User: The target is a DUF771 domain-containing protein from Sporolactobacillus.

Target sequence: MPDVQVIVDNQFLAQEVDKVIGQRLSDMGVGTYWTMQRLEYETGHKRDWIKDHILSDPALFREPRPIAKIVKGQWLFRAKGMSEHLDKLFDQL

Starting nanobody, numbered sequentially: QVQLVESGGGVVQAGGSLRLSCAASGSGFDIILMAWYRQAPGNVRRLVAAIGKSKSKTNYEDSVRGRFTISRDNAENTVSLQMNSLKPEDTAIYYCNVLIVPPGDGPAERSWGQGTQVTVSS

Advisor: All structures and effects on binding here are computed, and none is measured.

User: The first round is p.Leu33Phe, in CDR1. What happens?

Advisor: Binder Leu33 rests against target Pro58 and Phe61. The substitution is predicted to be tolerated, with about equal standing, so the starting design remains the baseline. The variant has no reliable pose, which leaves the ring's contacts unknown.

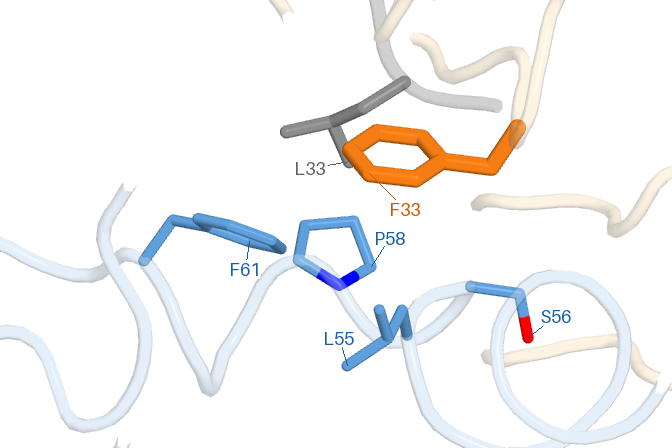
p.Leu33Phe, with the old side chain gray, the new one orange, and target Leu55, Ser56, Pro58 and Phe61 blue. Only one of the repeated predictions is pictured each time, with dashes for its possible hydrogen bonds; some don't hold up in repeat predictions, and the text doesn't count them.

User: What about p.Asn59Gln, in CDR2?

Advisor: Asn59 lies against target Pro58 and Arg62. The variant comes out level in the prediction, and the baseline stays. Glutamine touches the same residues, suggesting that a longer amide fits but adds little.

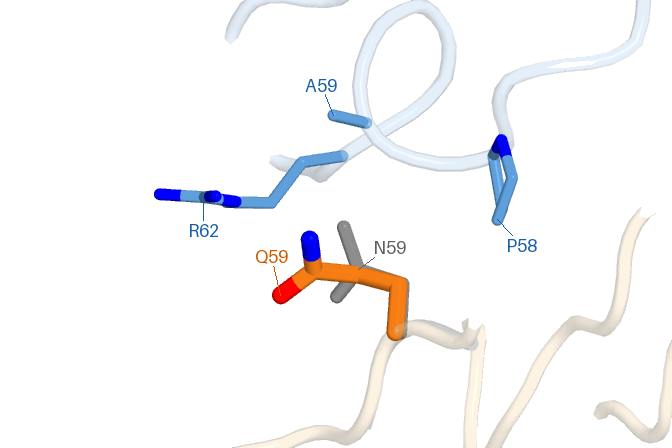
p.Asn59Gln beside target Pro58, Ala59 and Arg62.

User: And p.Gly52Tyr, also in CDR2?

Advisor: Binder Gly52 only grazes target Ser56 and Pro58. Tyrosine makes a poorer predicted binder and is dropped. Its placement is uncertain, but there may be too little room for a ring.

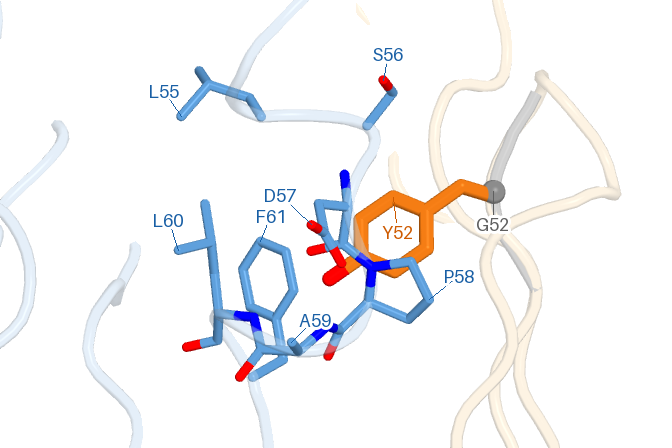
p.Gly52Tyr laid onto the earlier design's pose, near target Ser56, Asp57 and Pro58.

User: How does p.Asp30Ser fare?

Advisor: Asp30, in CDR1, sits near another negative charge, target Asp52. Serine comes out ahead in the prediction and enters the baseline. It hardly contacts Asp52, while binder Ile32 gains contact with target Ser56 and Trp75, and binder Leu33 with target Asp57. Removing the repulsion probably lets the loop settle closer.

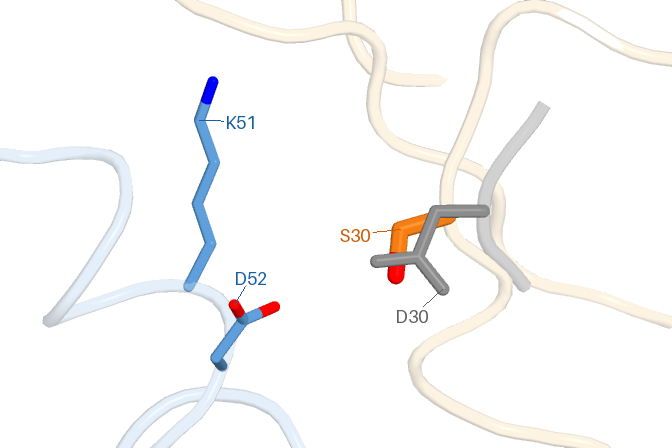
p.Asp30Ser near target Lys51 and Asp52.

User: What does p.Ala108Gly do in CDR3?

Advisor: Ala108 touches target Ile70 and Trp75, and its backbone hydrogen-bonds to that of target Gly73. The substitution is predicted to be advantageous and is carried forward. Gly108 merely brushes Ile70, and binder Leu99 loses its contact there. However, the backbones of binder Gly106 and Pro107 now hydrogen-bond to target Lys51 and Trp75, respectively. Glycine's flexibility may let the loop adopt a better-fitting shape.

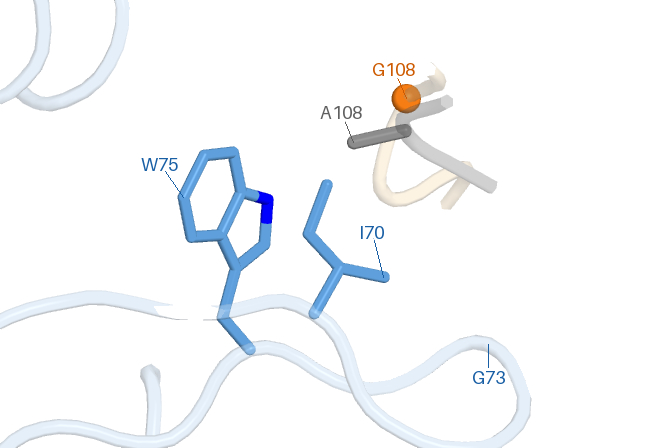
p.Ala108Gly beside target Ile70, Gly73 and Trp75.

User: What does p.Leu33Phe do on this baseline?

Advisor: Leu33 now contacts target Ser56, Asp57, Pro58 and Phe61. This time the variant is a far poorer predicted binder, so leucine stays. The ring retains only Pro58 and Phe61, and binder Ile32 loses target Leu55, although binder Leu99 gains target Trp75. Bulk that was tolerated at the start may no longer fit once CDR1 is more closely engaged.

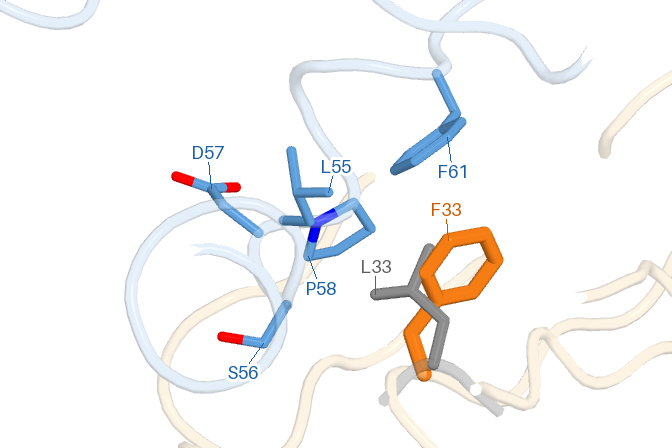
p.Leu33Phe among target Leu55, Ser56, Asp57, Pro58 and Phe61.

User: How about p.Gly108Tyr?

Advisor: Gly108 makes only glancing contact with target Ile70. Tyrosine comes out far behind in the prediction and is discarded. No dependable pose emerges, but a large side chain could prevent the loop shape that glycine allows.

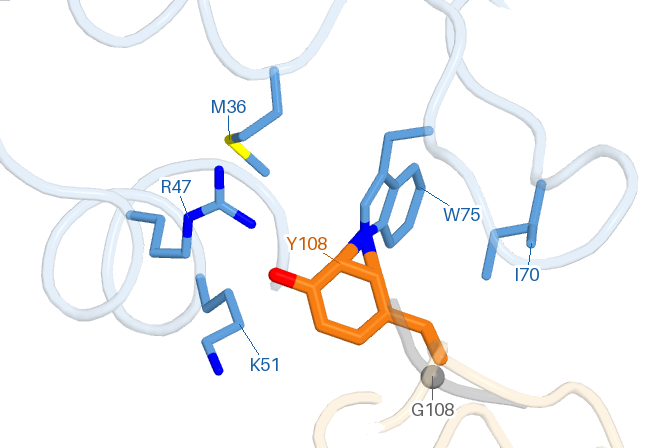
p.Gly108Tyr near target Arg47, Lys51, Ile70 and Trp75.

User: And p.Gly104Asp, elsewhere in CDR3?

Advisor: The Gly104 backbone hydrogen-bonds to target Asp48 and Lys51. Aspartate is predicted to be severely damaging, leaving the baseline unchanged. Those bonds disappear, as does the one from the binder's Pro102 backbone to Lys51. Binder Asp105 ends up near the like-charged target Asp48, while binder Asn59 gains contact with target Pro58. A side chain here probably distorts the loop, and repulsion may add to the cost.

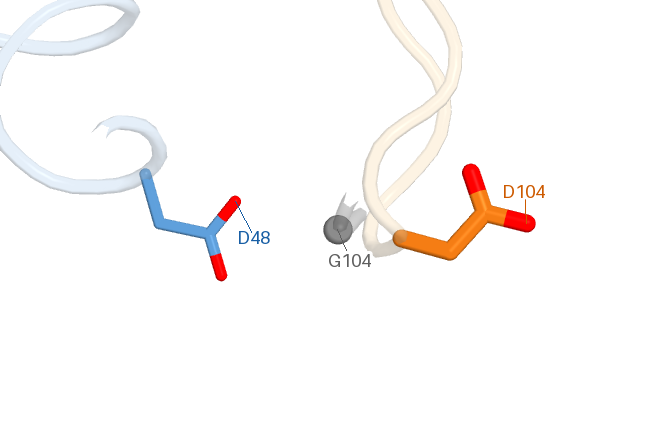
p.Gly104Asp beside target Asp48.

User: What happens with p.Leu33Tyr?

Advisor: Leu33 sits against target Ser56, Asp57, Pro58 and Phe61. The result is a much poorer predicted binder and is not kept. Its contacts cannot be assigned with confidence, but tyrosine, like phenylalanine on this baseline, may be too bulky.

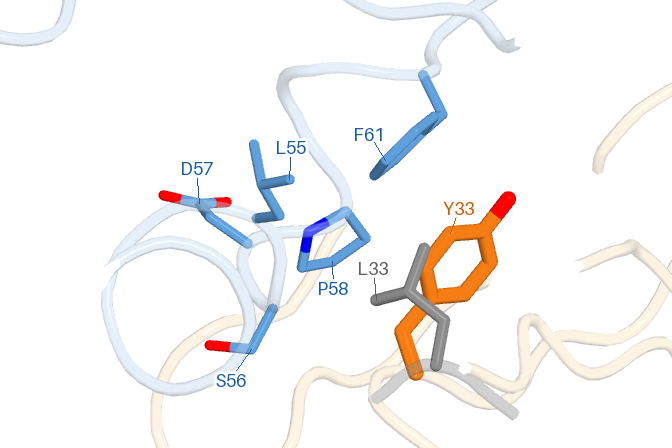
p.Leu33Tyr near target Ser56, Asp57, Pro58 and Phe61.

User: What is the prediction for p.Gly104Gln?

Advisor: Gly104 engages target Asp48 and Lys51 through its backbone. Glutamine comes out far behind in the prediction, so glycine remains. The pose is uncertain, but glutamine is neutral, so added negative charge is unlikely to be the whole problem at this position.

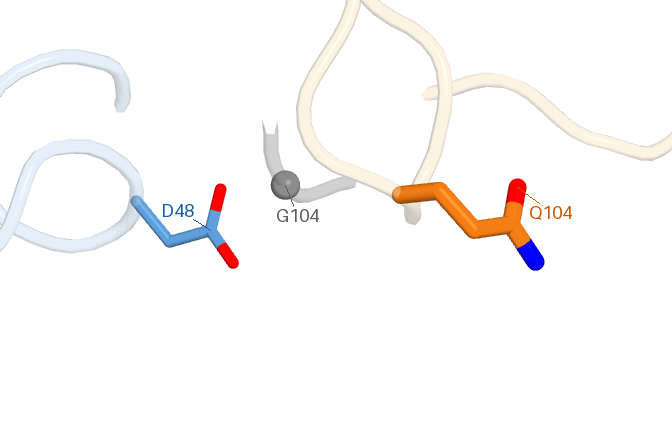
p.Gly104Gln laid onto the earlier design's pose, beside target Asp48.

User: And p.Gly52Asn?

Advisor: Binder Gly52 lightly touches target Ser56 and Pro58. Asparagine is predicted to be very damaging and is dropped. There is no trustworthy pose to explain why. Together with the tyrosine result, this suggests that the position needs glycine's small size or backbone freedom.

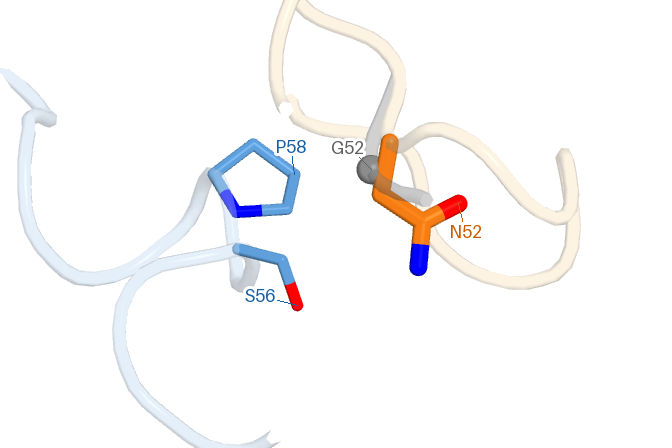
p.Gly52Asn near target Ser56 and Pro58.

User: How does p.Leu99Ile fare in CDR3?

Advisor: Leu99 leans on target Phe61. Isoleucine gives a poorer predicted binder, and the baseline holds. It keeps Phe61 and adds target Trp75. Binder Leu47 gains contact and a backbone hydrogen bond with target Glu63, and binder Asn59 reaches target Pro58. Meanwhile, binder Leu33 loses target Ser56 and Asp57, and binder Ala50 loses target Pro58. The different branching may shift the nanobody, trading useful contacts for less useful ones.

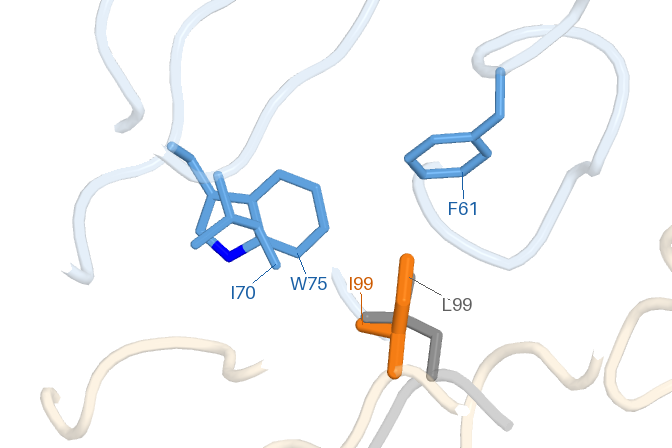
p.Leu99Ile near target Phe61, Ile70 and Trp75.

User: What about p.Gly104Ala?

Advisor: Gly104 offers backbone hydrogen bonds to target Asp48 and Lys51. With alanine, the design is a far poorer predicted binder and is set aside. Its placement is unresolved, but even a methyl group seems more than this part of the loop accepts.

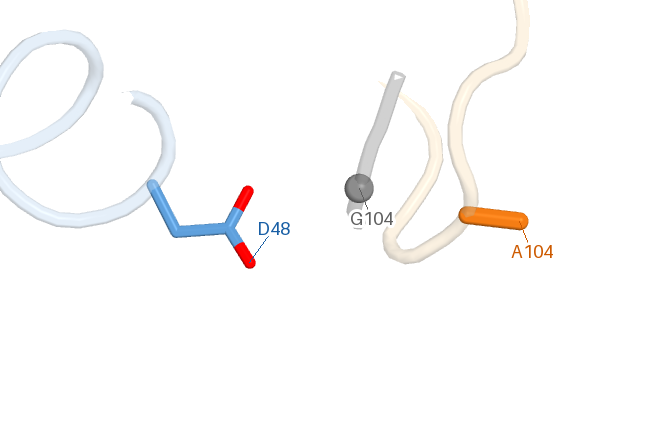
p.Gly104Ala laid onto the earlier design's pose, near target Asp48.

User: And p.Gly104Thr?

Advisor: This replaces the same glycine, bonded to target Asp48 and Lys51. Threonine is predicted to be strongly damaging, so Gly104 stays. Again the pose is unreliable, though a branched side chain plausibly restricts a backbone that needs glycine's freedom.

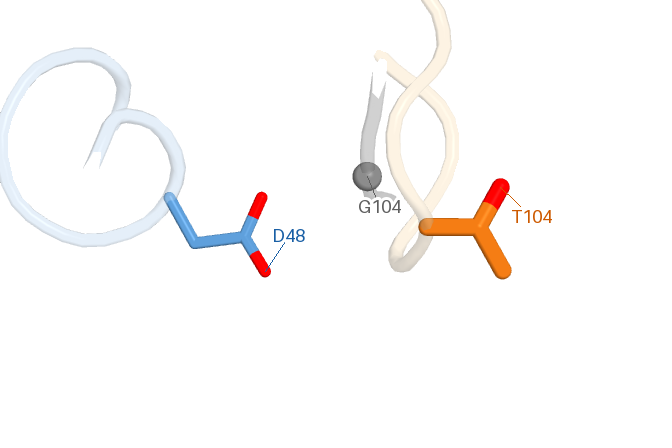
p.Gly104Thr beside target Asp48.

User: What does p.Lys57Phe do in CDR2?

Advisor: Binder Lys57 lies against target Asp57 and forms a salt bridge with it. The variant comes out far behind in the prediction, and lysine is retained. The ring touches target Asp57 and Pro58 but cannot pair with a charge. Binder Leu33 also loses Asp57, and binder Pro107 loses its backbone hydrogen bond to target Trp75. The new nonpolar contact probably cannot repay these losses.

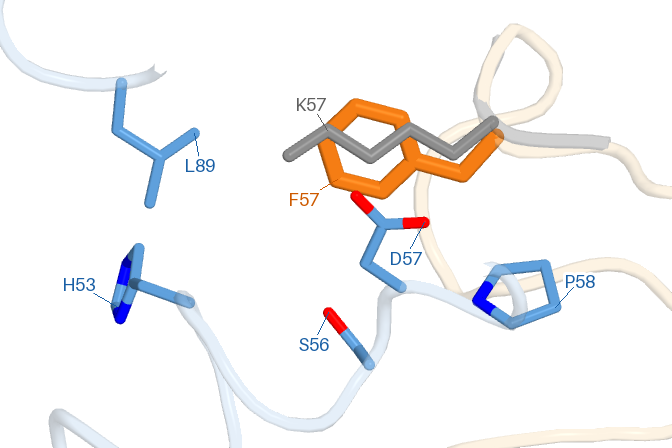
p.Lys57Phe near target Ser56, Asp57 and Pro58.

User: How about p.Arg110Phe, in CDR3?

Advisor: Arg110 only skims target Phe61. Phenylalanine makes a better predicted binder, which becomes the baseline. Phe110 settles against Phe61, and binder Ile32 gains contact with target Lys51. An aromatic ring likely suits this hydrophobic spot better than a charged side chain does.

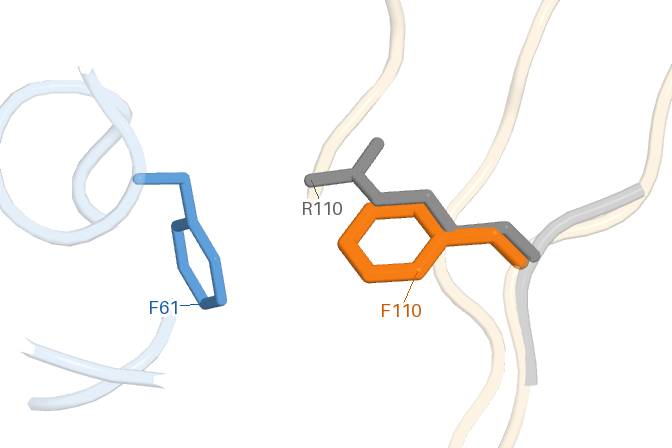
p.Arg110Phe beside target Phe61.

User: And p.Leu33Ile?

Advisor: Leu33 touches target Ser56, Asp57, Pro58 and Phe61. Isoleucine comes out ahead in the prediction and joins the baseline. It touches just Ser56 and Phe61, so the contacts alone do not explain the gain. Its branching may fit more comfortably without adding the bulk of a ring.

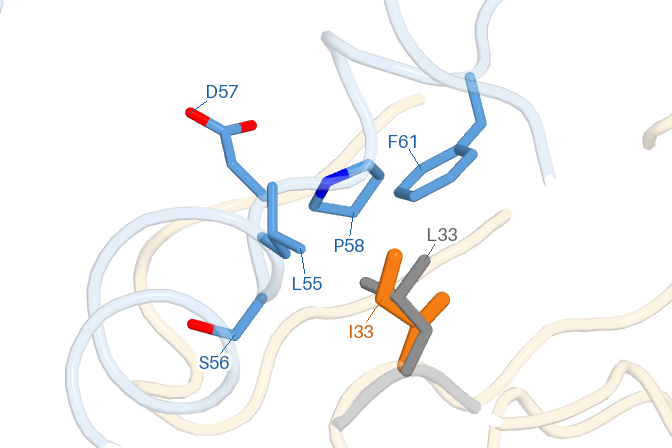
p.Leu33Ile among target Leu55, Ser56, Asp57, Pro58 and Phe61.

User: Which design is best overall?

Advisor: The design carrying p.Asp30Ser + p.Leu33Ile + p.Ala108Gly + p.Arg110Phe is a far better predicted binder than the start, and its interface is modelled with confidence.

Its sequence: QVQLVESGGGVVQAGGSLRLSCAASGSGFSIIIMAWYRQAPGNVRRLVAAIGKSKSKTNYEDSVRGRFTISRDNAENTVSLQMNSLKPEDTAIYYCNVLIVPPGDGPGEFSWGQGTQVTVSS

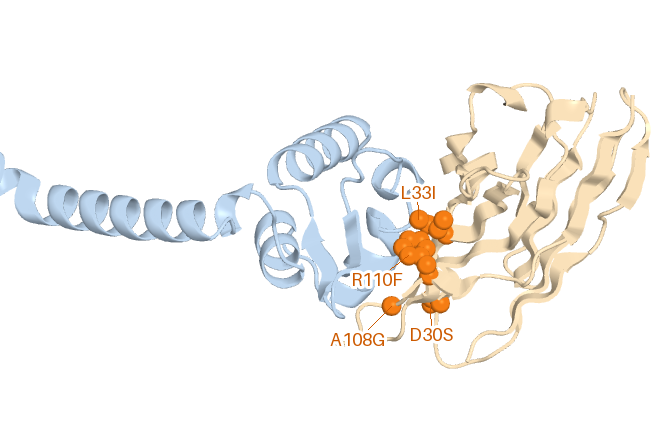
The final complex, with the target pale blue, the binder pale orange and the side chains that differ from the start as orange spheres.

User: What does this target want from a binder?

Advisor: The predictions favor hydrophobic side chains around target Phe61, supplied by binder Ile33, Leu99 and Phe110. Shape matters, since isoleucine is preferred over leucine at 33 and the reverse holds at 99. Nearby, binder Ile32 covers target Lys51, Leu55 and Ser56, and binder Ala50 meets target Pro58.

They also favor glycine at binder positions 104 and 108, in a CDR3 that makes much of its contact through the backbone. Binder Pro102, Gly104 and Gly106 hydrogen-bond to target Lys51, and Gly104 also to target Asp48. Binder Pro107 rests on target Ile70, Gly73 and Gln74 while hydrogen-bonding to Trp75.

Near target Asp52 and Asp57, the favored side chains are positive or small and polar. Binder Lys53 forms a salt bridge with Asp52, Lys57 lies against Asp57, and Ser30 avoids a like-charge pairing. Binder Asn59 adds a hydrogen bond to target Arg62.

The predictions argue against an acid at binder position 30, aromatic rings at 57 or 108, a ring at 33 once Ser30 and Gly108 are present, and replacing Gly52 or Gly104.